A valine on a strand of the target, beside a helical face that mixes greasy and acidic side chains, marks the site studied here. The target is a DUF2492 domain-containing protein from Vibrio, possibly just one domain of it, and the binder is a helical minibinder of 79 residues.

Target sequence: MSQSVHAHQVLHLLAEQDLNLQQLLERIELSFGNDATFHTCSREGMTIEELLEFFVQRQKIFVEGEMLSLNAARVCSH

Starting binder: QFQFILKLLKLIKKFLMKAEKFLKKLKKNLKLSRKKKKFLQEMEVDVQIAIIRVMIMEWKVKKKMKKMKKKKKKKKKKN

Predicted starting complex, target first:
Amino acid sequence: MSQSVHAHQVLHLLAEQDLNLQQLLERIELSFGNDATFHTCSREGMTIEELLEFFVQRQKIFVEGEMLSLNAARVCSH
Amino acid sequence: QFQFILKLLKLIKKFLMKAEKFLKKLKKNLKLSRKKKKFLQEMEVDVQIAIIRVMIMEWKVKKKMKKMKKKKKKKKKKN
């Protein structure tokens, strides 16, 4: 089944544990495949690069060194 | 050739990480106006995005190198 991956599914991976970017990309490849595209409520057809940039711009994730972590205050809901 | 690209990407990544740490120290240690805090926050976000881009490029280069090493090993074993 080929479908676009919702941004929440990627954020869920970080909710399970903090990952460096290499680990996150490996998890995404294993879970969703090399050809996955991503979407939010208002945007479709995003690459993983575009999605991660969106997360940082909206402060949904923190970047510290090579580690990524979820910003719990910003991920709630909606 | 990929080795040189990786070395360059690692150097760029180290520079960006140092810049990000410096911006965090400035935000934390200085008593700043709201305008200056907003400016530093915007710069910090821009640096974090650059780090992500470099790390994704590094990841993609490493994958290409692994594929090429597998092909070269197959040729040597069959010969």
């Amino acid at each position: 089944m080929s479908q676009s991956v919702h941004a929440h599914q990627v954020l869920h991976l970080l909710a399970e544990q903090d990952l460096n970017l290499q680990q996150l990309l490996e998890r995404i490849e294993l879970s969703f495949g090399n050809d996955a595209t991503f979407h939010t409520c208002s945007r479709e057809g995003m690459t993983i690069e575009e999605l991660l940039e969106f997360f940082v711009q909206r402060q949904k994730i923190f970047v510290e060194g090579e580690m990524l972590s979820l910003n719990a205050a910003r991920v709630c809901s909606h | 050739q990929f080795q040189f690209i990786l070395k360059l990407l690692k150097l760029i990544k180290k520079f960006l990480m140092k810049a990000e740490k410096f911006l965090k120290k400035l935000k934390k240690n200085l008593k700043l106006s709201r305008k200056k805090k907003k400016f530093l926050q915007e710069m910090e976000v821009d640096v974090q995005i650059a780090i992500i881009r470099v790390m994704i490029m590094e990841w993609k280069v490493k994958k290409k190198m692994k594929k090429m090493k597998k092909k070269k090993k197959k040729k040597k074993k069959k010969n």

Every structure and binding effect here is computed, and only experiments could confirm them.

The binder's second helix makes most of the starting contacts, while its first helix reaches the target loop at G65 and E66. Each design is built on, and compared with, the best one so far, called the working design.

Problem: Is the predicted effect of K24N + Q48D on affinity positive, negative, or null?

Solution: Null. Binder K24, on the first helix, only grazes target V63 and E64, and asparagine makes no lasting contact there. On the second helix, D48 rests against target V63 as the glutamine does. Little changes, and the starting binder remains the working design.

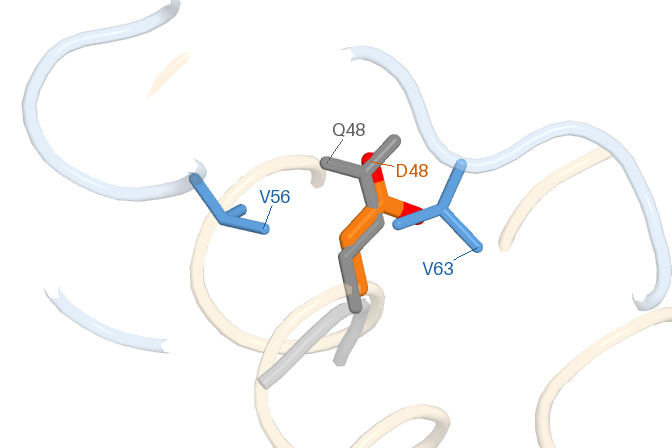
Q48D near target V56 and V63, with the old side chain in gray, the new one in orange and target residues in blue. Here and below, any dashes link polar atoms that lie close in one sampled model; the text follows the consensus of the predictions, so the two can differ.

Problem: Is modelled binding worse or better with I49M + M55F?

Solution: Neither; it is about unchanged. Binder M49 keeps target E53 and V56 but lets go of Q57, while F55 meets target L21 and E66 as methionine does. Binder I56 gains target L25, but binder I52 loses two contacts and binder K13 loses its salt bridge. Both positions stay hydrophobic, which may explain the tolerance.

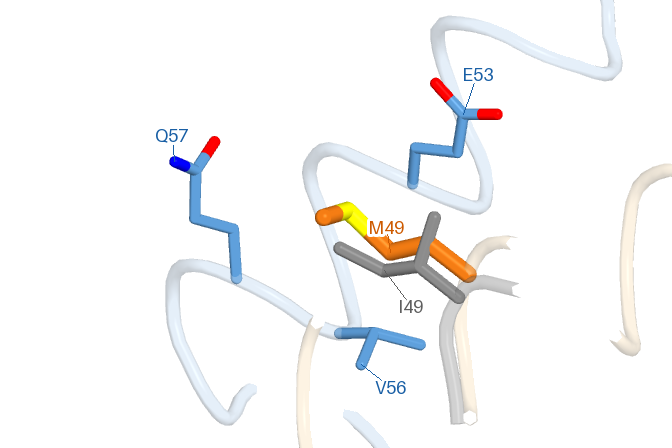
I49M with target E53, V56 and Q57.

Problem: How does V45E + R53I compare with the working design in predicted affinity?

Solution: It matches closely. Binder position 45 goes from packing against target V56 and Q57 to skimming V56 and Q59, and I53 gives up the arginine's salt bridge to target E53. Gains elsewhere may compensate, including a hydrogen bond from binder Q48 to the backbone of target V63. Neither replacement is kept.

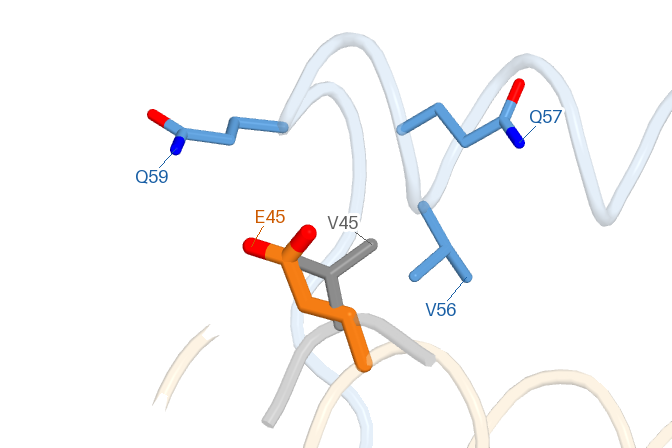
V45E with target V56, Q57 and Q59.

Problem: What happens to computed binding when the binder carries E20H?

Solution: It improves. Both side chains at this first-helix position merely brush target V63, so direct contact does not explain the gain. Removing a negative charge near target E64 may help. Nearby, binder Q48 gains packing on target V56 and the hydrogen bond to the V63 backbone, and binder I51 reaches target V63. E20H enters the working design.

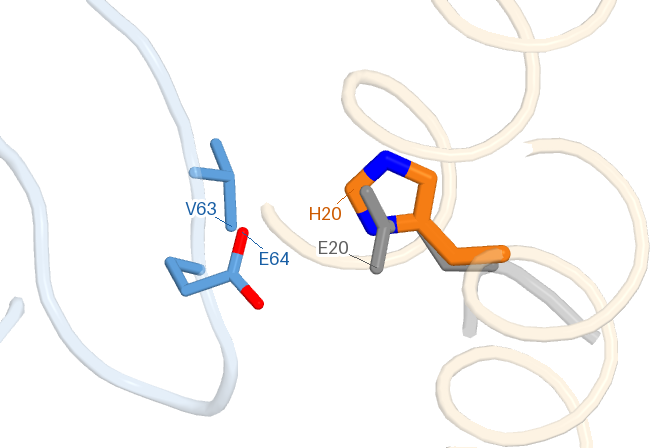
E20H with target V63 and E64.

Problem: What is the expected binding outcome of K14R?

Solution: Probably unchanged binding. This first-helix position keeps its positive charge, and neither side chain holds on to the target. K14 stays.

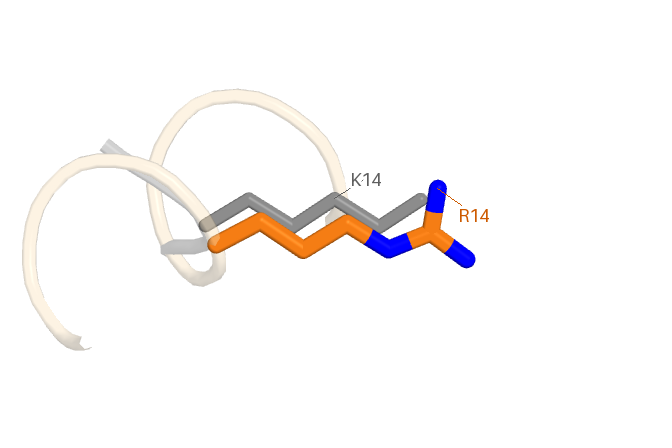
K14R, with no target residue close enough to draw.

Problem: Does M17I + I52L sacrifice predicted binding strength?

Solution: No, predicted strength improves. On the first helix, I17 keeps target G65 but loses E66. On the second, the binder's new L52 still meets the target's own L52 and trades target V63 for E53. Binder Q41 now hydrogen-bonds to target Q59, which binder V45 also touches. The differently shaped hydrophobic side chains may seat the helices better, though neither can be credited alone. Both join the working design.

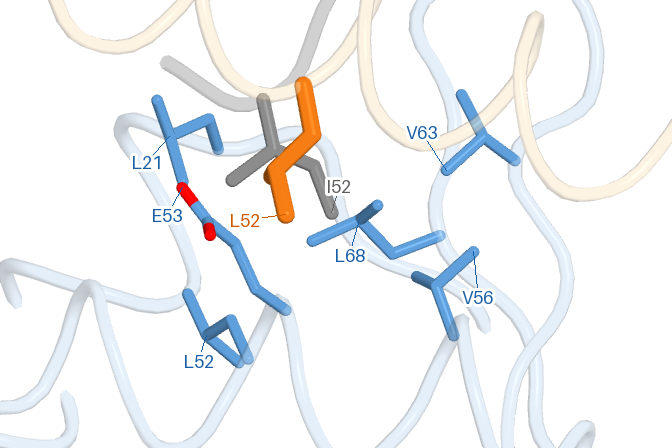
I52L among target L21, L52, E53, V56, V63 and L68.

Problem: Is the computed effect of Q48L on affinity positive, negative, or null?

Solution: Negative. Leucine still packs against target V56 and V63, but it has no amide to hydrogen-bond with the V63 backbone. Binder Q41 and V45 also lose target Q59, and binder I51 loses target V63. The glutamine's bond probably helps hold this stretch in place. The earlier tolerance of aspartate is consistent with this, since the starting binder lacks that bond. Q48 stays.

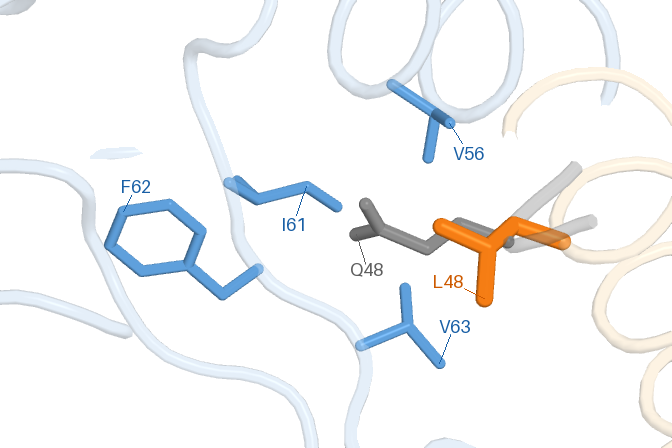
Q48L with target V56, I61, F62 and V63.

Problem: Is predicted binding worse or better with W59Y + K60R?

Solution: Neither. Farther along the second helix, Y59 keeps the tryptophan's contact with target L25 and adds Q22. Binder R60 preserves the salt bridge to target E49 and also packs against it. An aromatic ring and a positive charge remain, apparently doing the same jobs, and the pair is set aside.

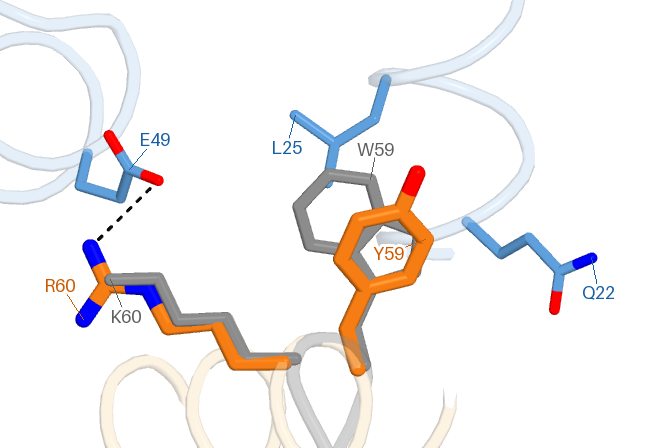
W59Y + K60R with target Q22, L25 and E49.

Problem: How does the modelled affinity of Q41R + W59V compare with that of the working design?

Solution: It is about the same. Binder R41 leans on target Q59 in place of hydrogen-bonding to it, and the small V59 touches both target L21 and L25. Binder K60 loses its salt bridge, and binder Q48 loses target V56. Position 59 seems not to require a ring, but the working design stands.

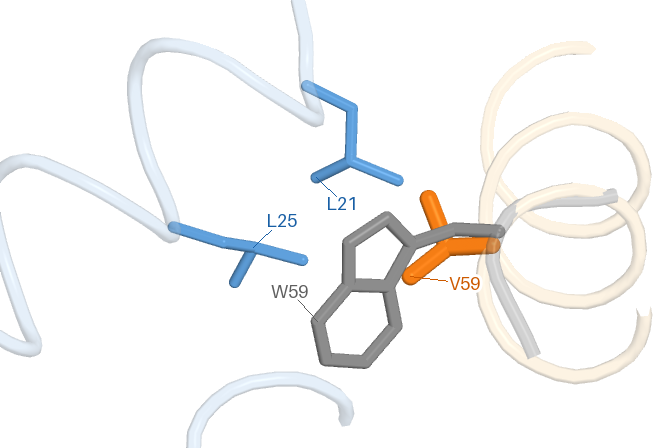
W59V with target L21 and L25.

Problem: What happens to predicted binding when the binder carries I56F + K60R?

Solution: It improves. Binder I56 touches only target L21 and E49, whereas phenylalanine also reaches L25, I48 and L52, filling out a largely hydrophobic patch. Binder R60 keeps the salt bridge to target E49. The ring is the likelier cause, because K60R brings no gain alongside W59Y, but I56F is not tested alone. Both replacements are carried forward.

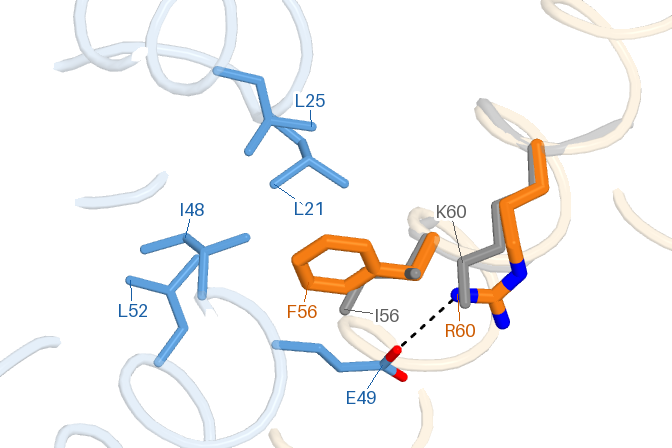
I56F + K60R with target L21, L25, I48, E49 and L52.

Problem: What is the expected binding outcome of E44S?

Solution: Probably unchanged binding. Position 44 lies on the binder's second helix, yet neither glutamate nor serine has a stable target contact. Its charge appears to matter little, and E44 remains.

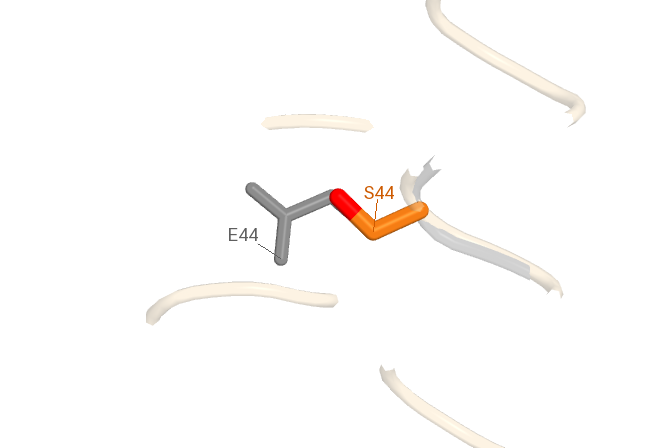
E44S, with no target residue near enough to show.

Problem: Does M55L + K72N sacrifice computed binding strength?

Solution: No, computed strength is preserved. Binder L55 keeps the methionine's contact with target E66 but drops L21. Position 72, late in the second helix, stays out of contact with either side chain. Neither replacement is adopted.

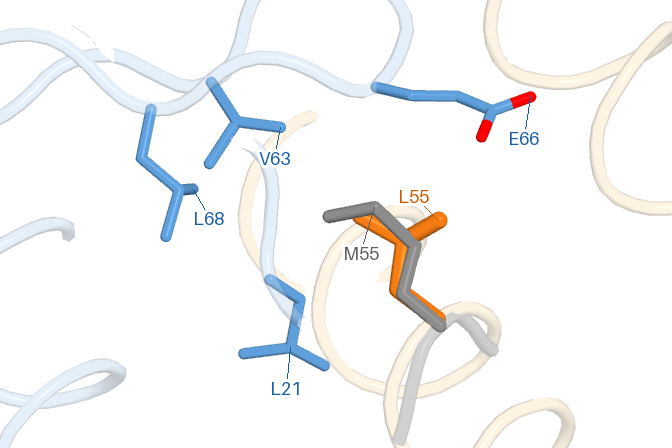
M55L with target L21, V63, E66 and L68.

Problem: Is the predicted effect of M55L alone positive, negative, or null?

Solution: Null. This time leucine touches both target L21 and E66, as methionine does, although binder E58 comes close to the like-charged target E66. Position 55 seems to accept several hydrophobic shapes, and M55 stays.

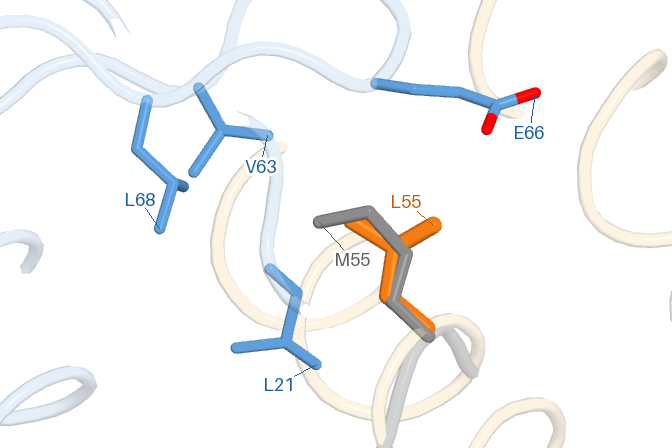
M55L on its own, with target L21, V63, E66 and L68.

Problem: Is modelled binding worse or better with K21R + V45I?

Solution: Neither. Position 21 on the binder's first helix has no persistent contact before or after. Binder I45 covers the same target V56, Q57 and Q59 as valine, so its extra carbon finds no new partner. The working design is unchanged.

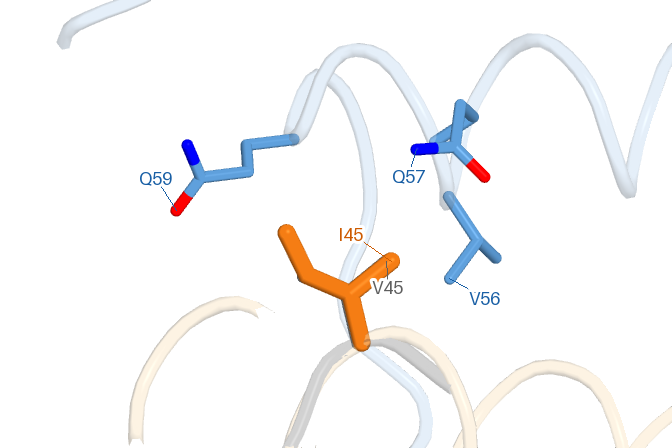
V45I with target V56, Q57 and Q59.

Problem: How does A19L + W59Y compare with the working design in predicted affinity?

Solution: It matches closely. The larger side chain at first-helix position 19 still does not engage the target, and binder Y59 lies against target L25 just as tryptophan does. Neither is kept.

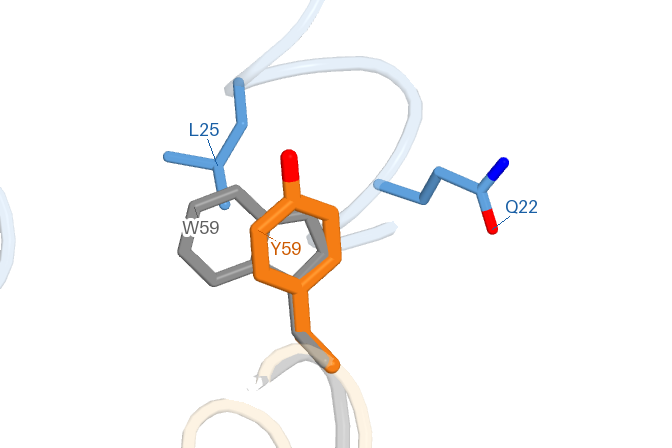
W59Y with target Q22 and L25.

Problem: What happens to computed binding when the binder carries E42D + K73G?

Solution: It stays level. These positions lie toward opposite ends of the second helix, and neither has a regular target partner before or after. Glycine can weaken a helix, but no cost shows here. The pair is left behind.

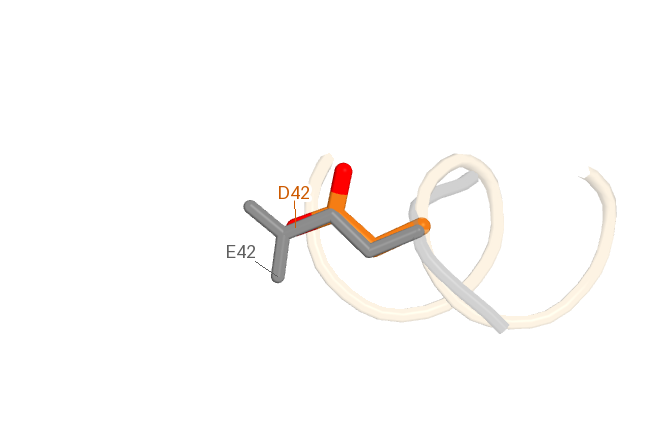
E42D, with no target residue within drawing range.

Problem: What is the expected binding outcome of D46A + W59Y?

Solution: Probably unchanged binding. Position 46 on the second helix makes no sustained contact as aspartate or alanine. Binder Y59 keeps target L25 and adds Q22, again without apparent benefit. The working design stands.

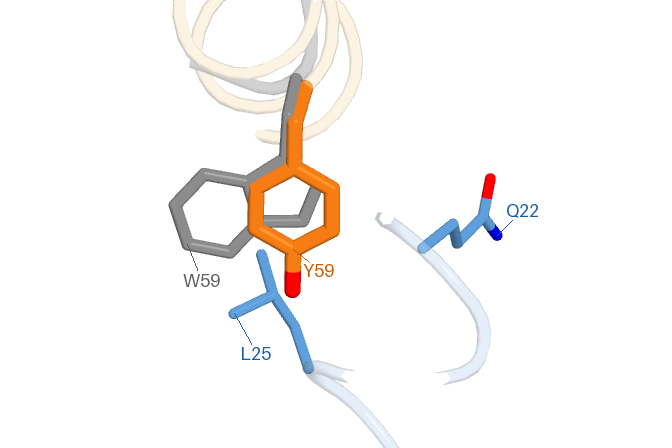
W59Y beside target Q22 and L25.

Problem: Does I17T + V45P sacrifice predicted binding strength?

Solution: Yes, predicted strength falls. The smaller, polar T17 loses the binder's contact with target G65, and P45 only skims target V56, Q57 and Q59. Binder Q41 loses its hydrogen bond, and binder M55 loses target E66. Proline lacks the backbone hydrogen that a helix relies on and may distort this stretch, but either replacement could be responsible. Both are dropped.

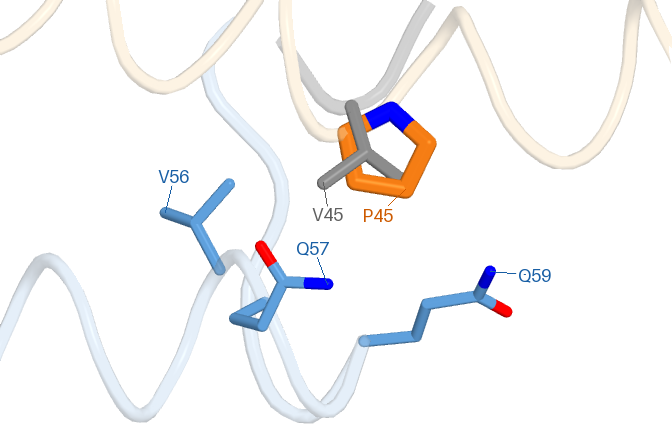
V45P with target V56, Q57 and Q59.

Problem: Is the modelled effect of K13R + Q48K on affinity positive, negative, or null?

Solution: Negative, by a large margin. Binder K13 packs against target E66 and forms a salt bridge with it, whereas arginine hardly reaches it. Binder K48 still touches target V56 and V63 but loses the backbone hydrogen bond and puts a charge beside two valines. Binder Q41 and V45 also lose target Q59, as with Q48L. Losing polar anchors on both helices may explain the size of the drop, though their shares cannot be separated. Neither replacement is kept.

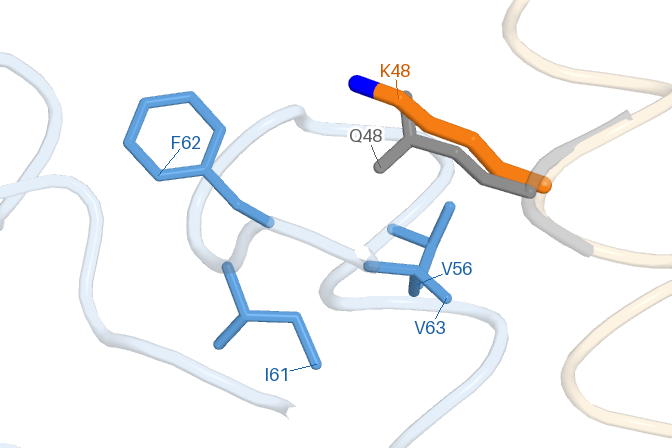
Q48K with target V56, I61, F62 and V63.

The best design overall carries M17I + E20H + I52L + I56F + K60R. It is predicted to bind far better than the starting binder, and its modelled interface is a confident one.

Final binder: QFQFILKLLKLIKKFLIKAHKFLKKLKKNLKLSRKKKKFLQEMEVDVQIAILRVMFMEWRVKKKMKKMKKKKKKKKKKN

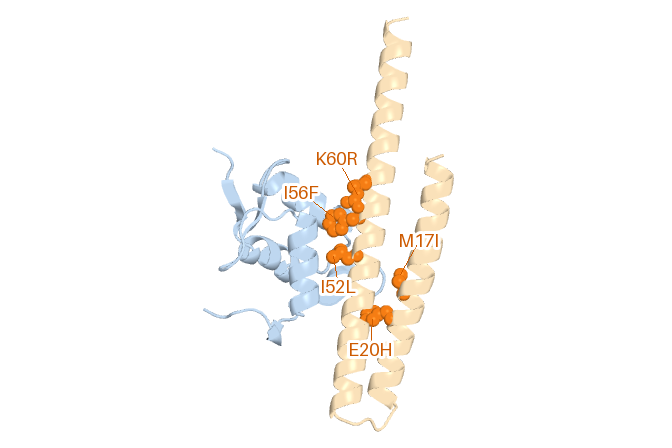
The final complex, with the target in pale blue, the binder in pale orange and the side chains that differ from the start as orange spheres.

Against this target, the predictions favor a helix with a hydrophobic face. Binder F56 spans target L21, L25, I48 and L52, with binder L52 alongside, while binder V45, I49 and I51 cover target V56 and V63. Binder positions 55 and 59 accept various hydrophobic side chains. On the first helix, the models favor I17 against the target loop and histidine over glutamate at position 20.

The favored polar anchors are binder Q48, bonded to the backbone of target V63, and binder K13, paired with target E66. Binder K24, R53 and R60 meet target E64, E53 and E49, and binder Q41 bonds to target Q59, although the contacts from positions 41, 53 and 60 can be lost without a net predicted cost.

The predictions argue against leucine at binder position 48, against I17T + V45P and, most strongly, against K13R + Q48K. They offer little reward for changing positions that stay clear of the target.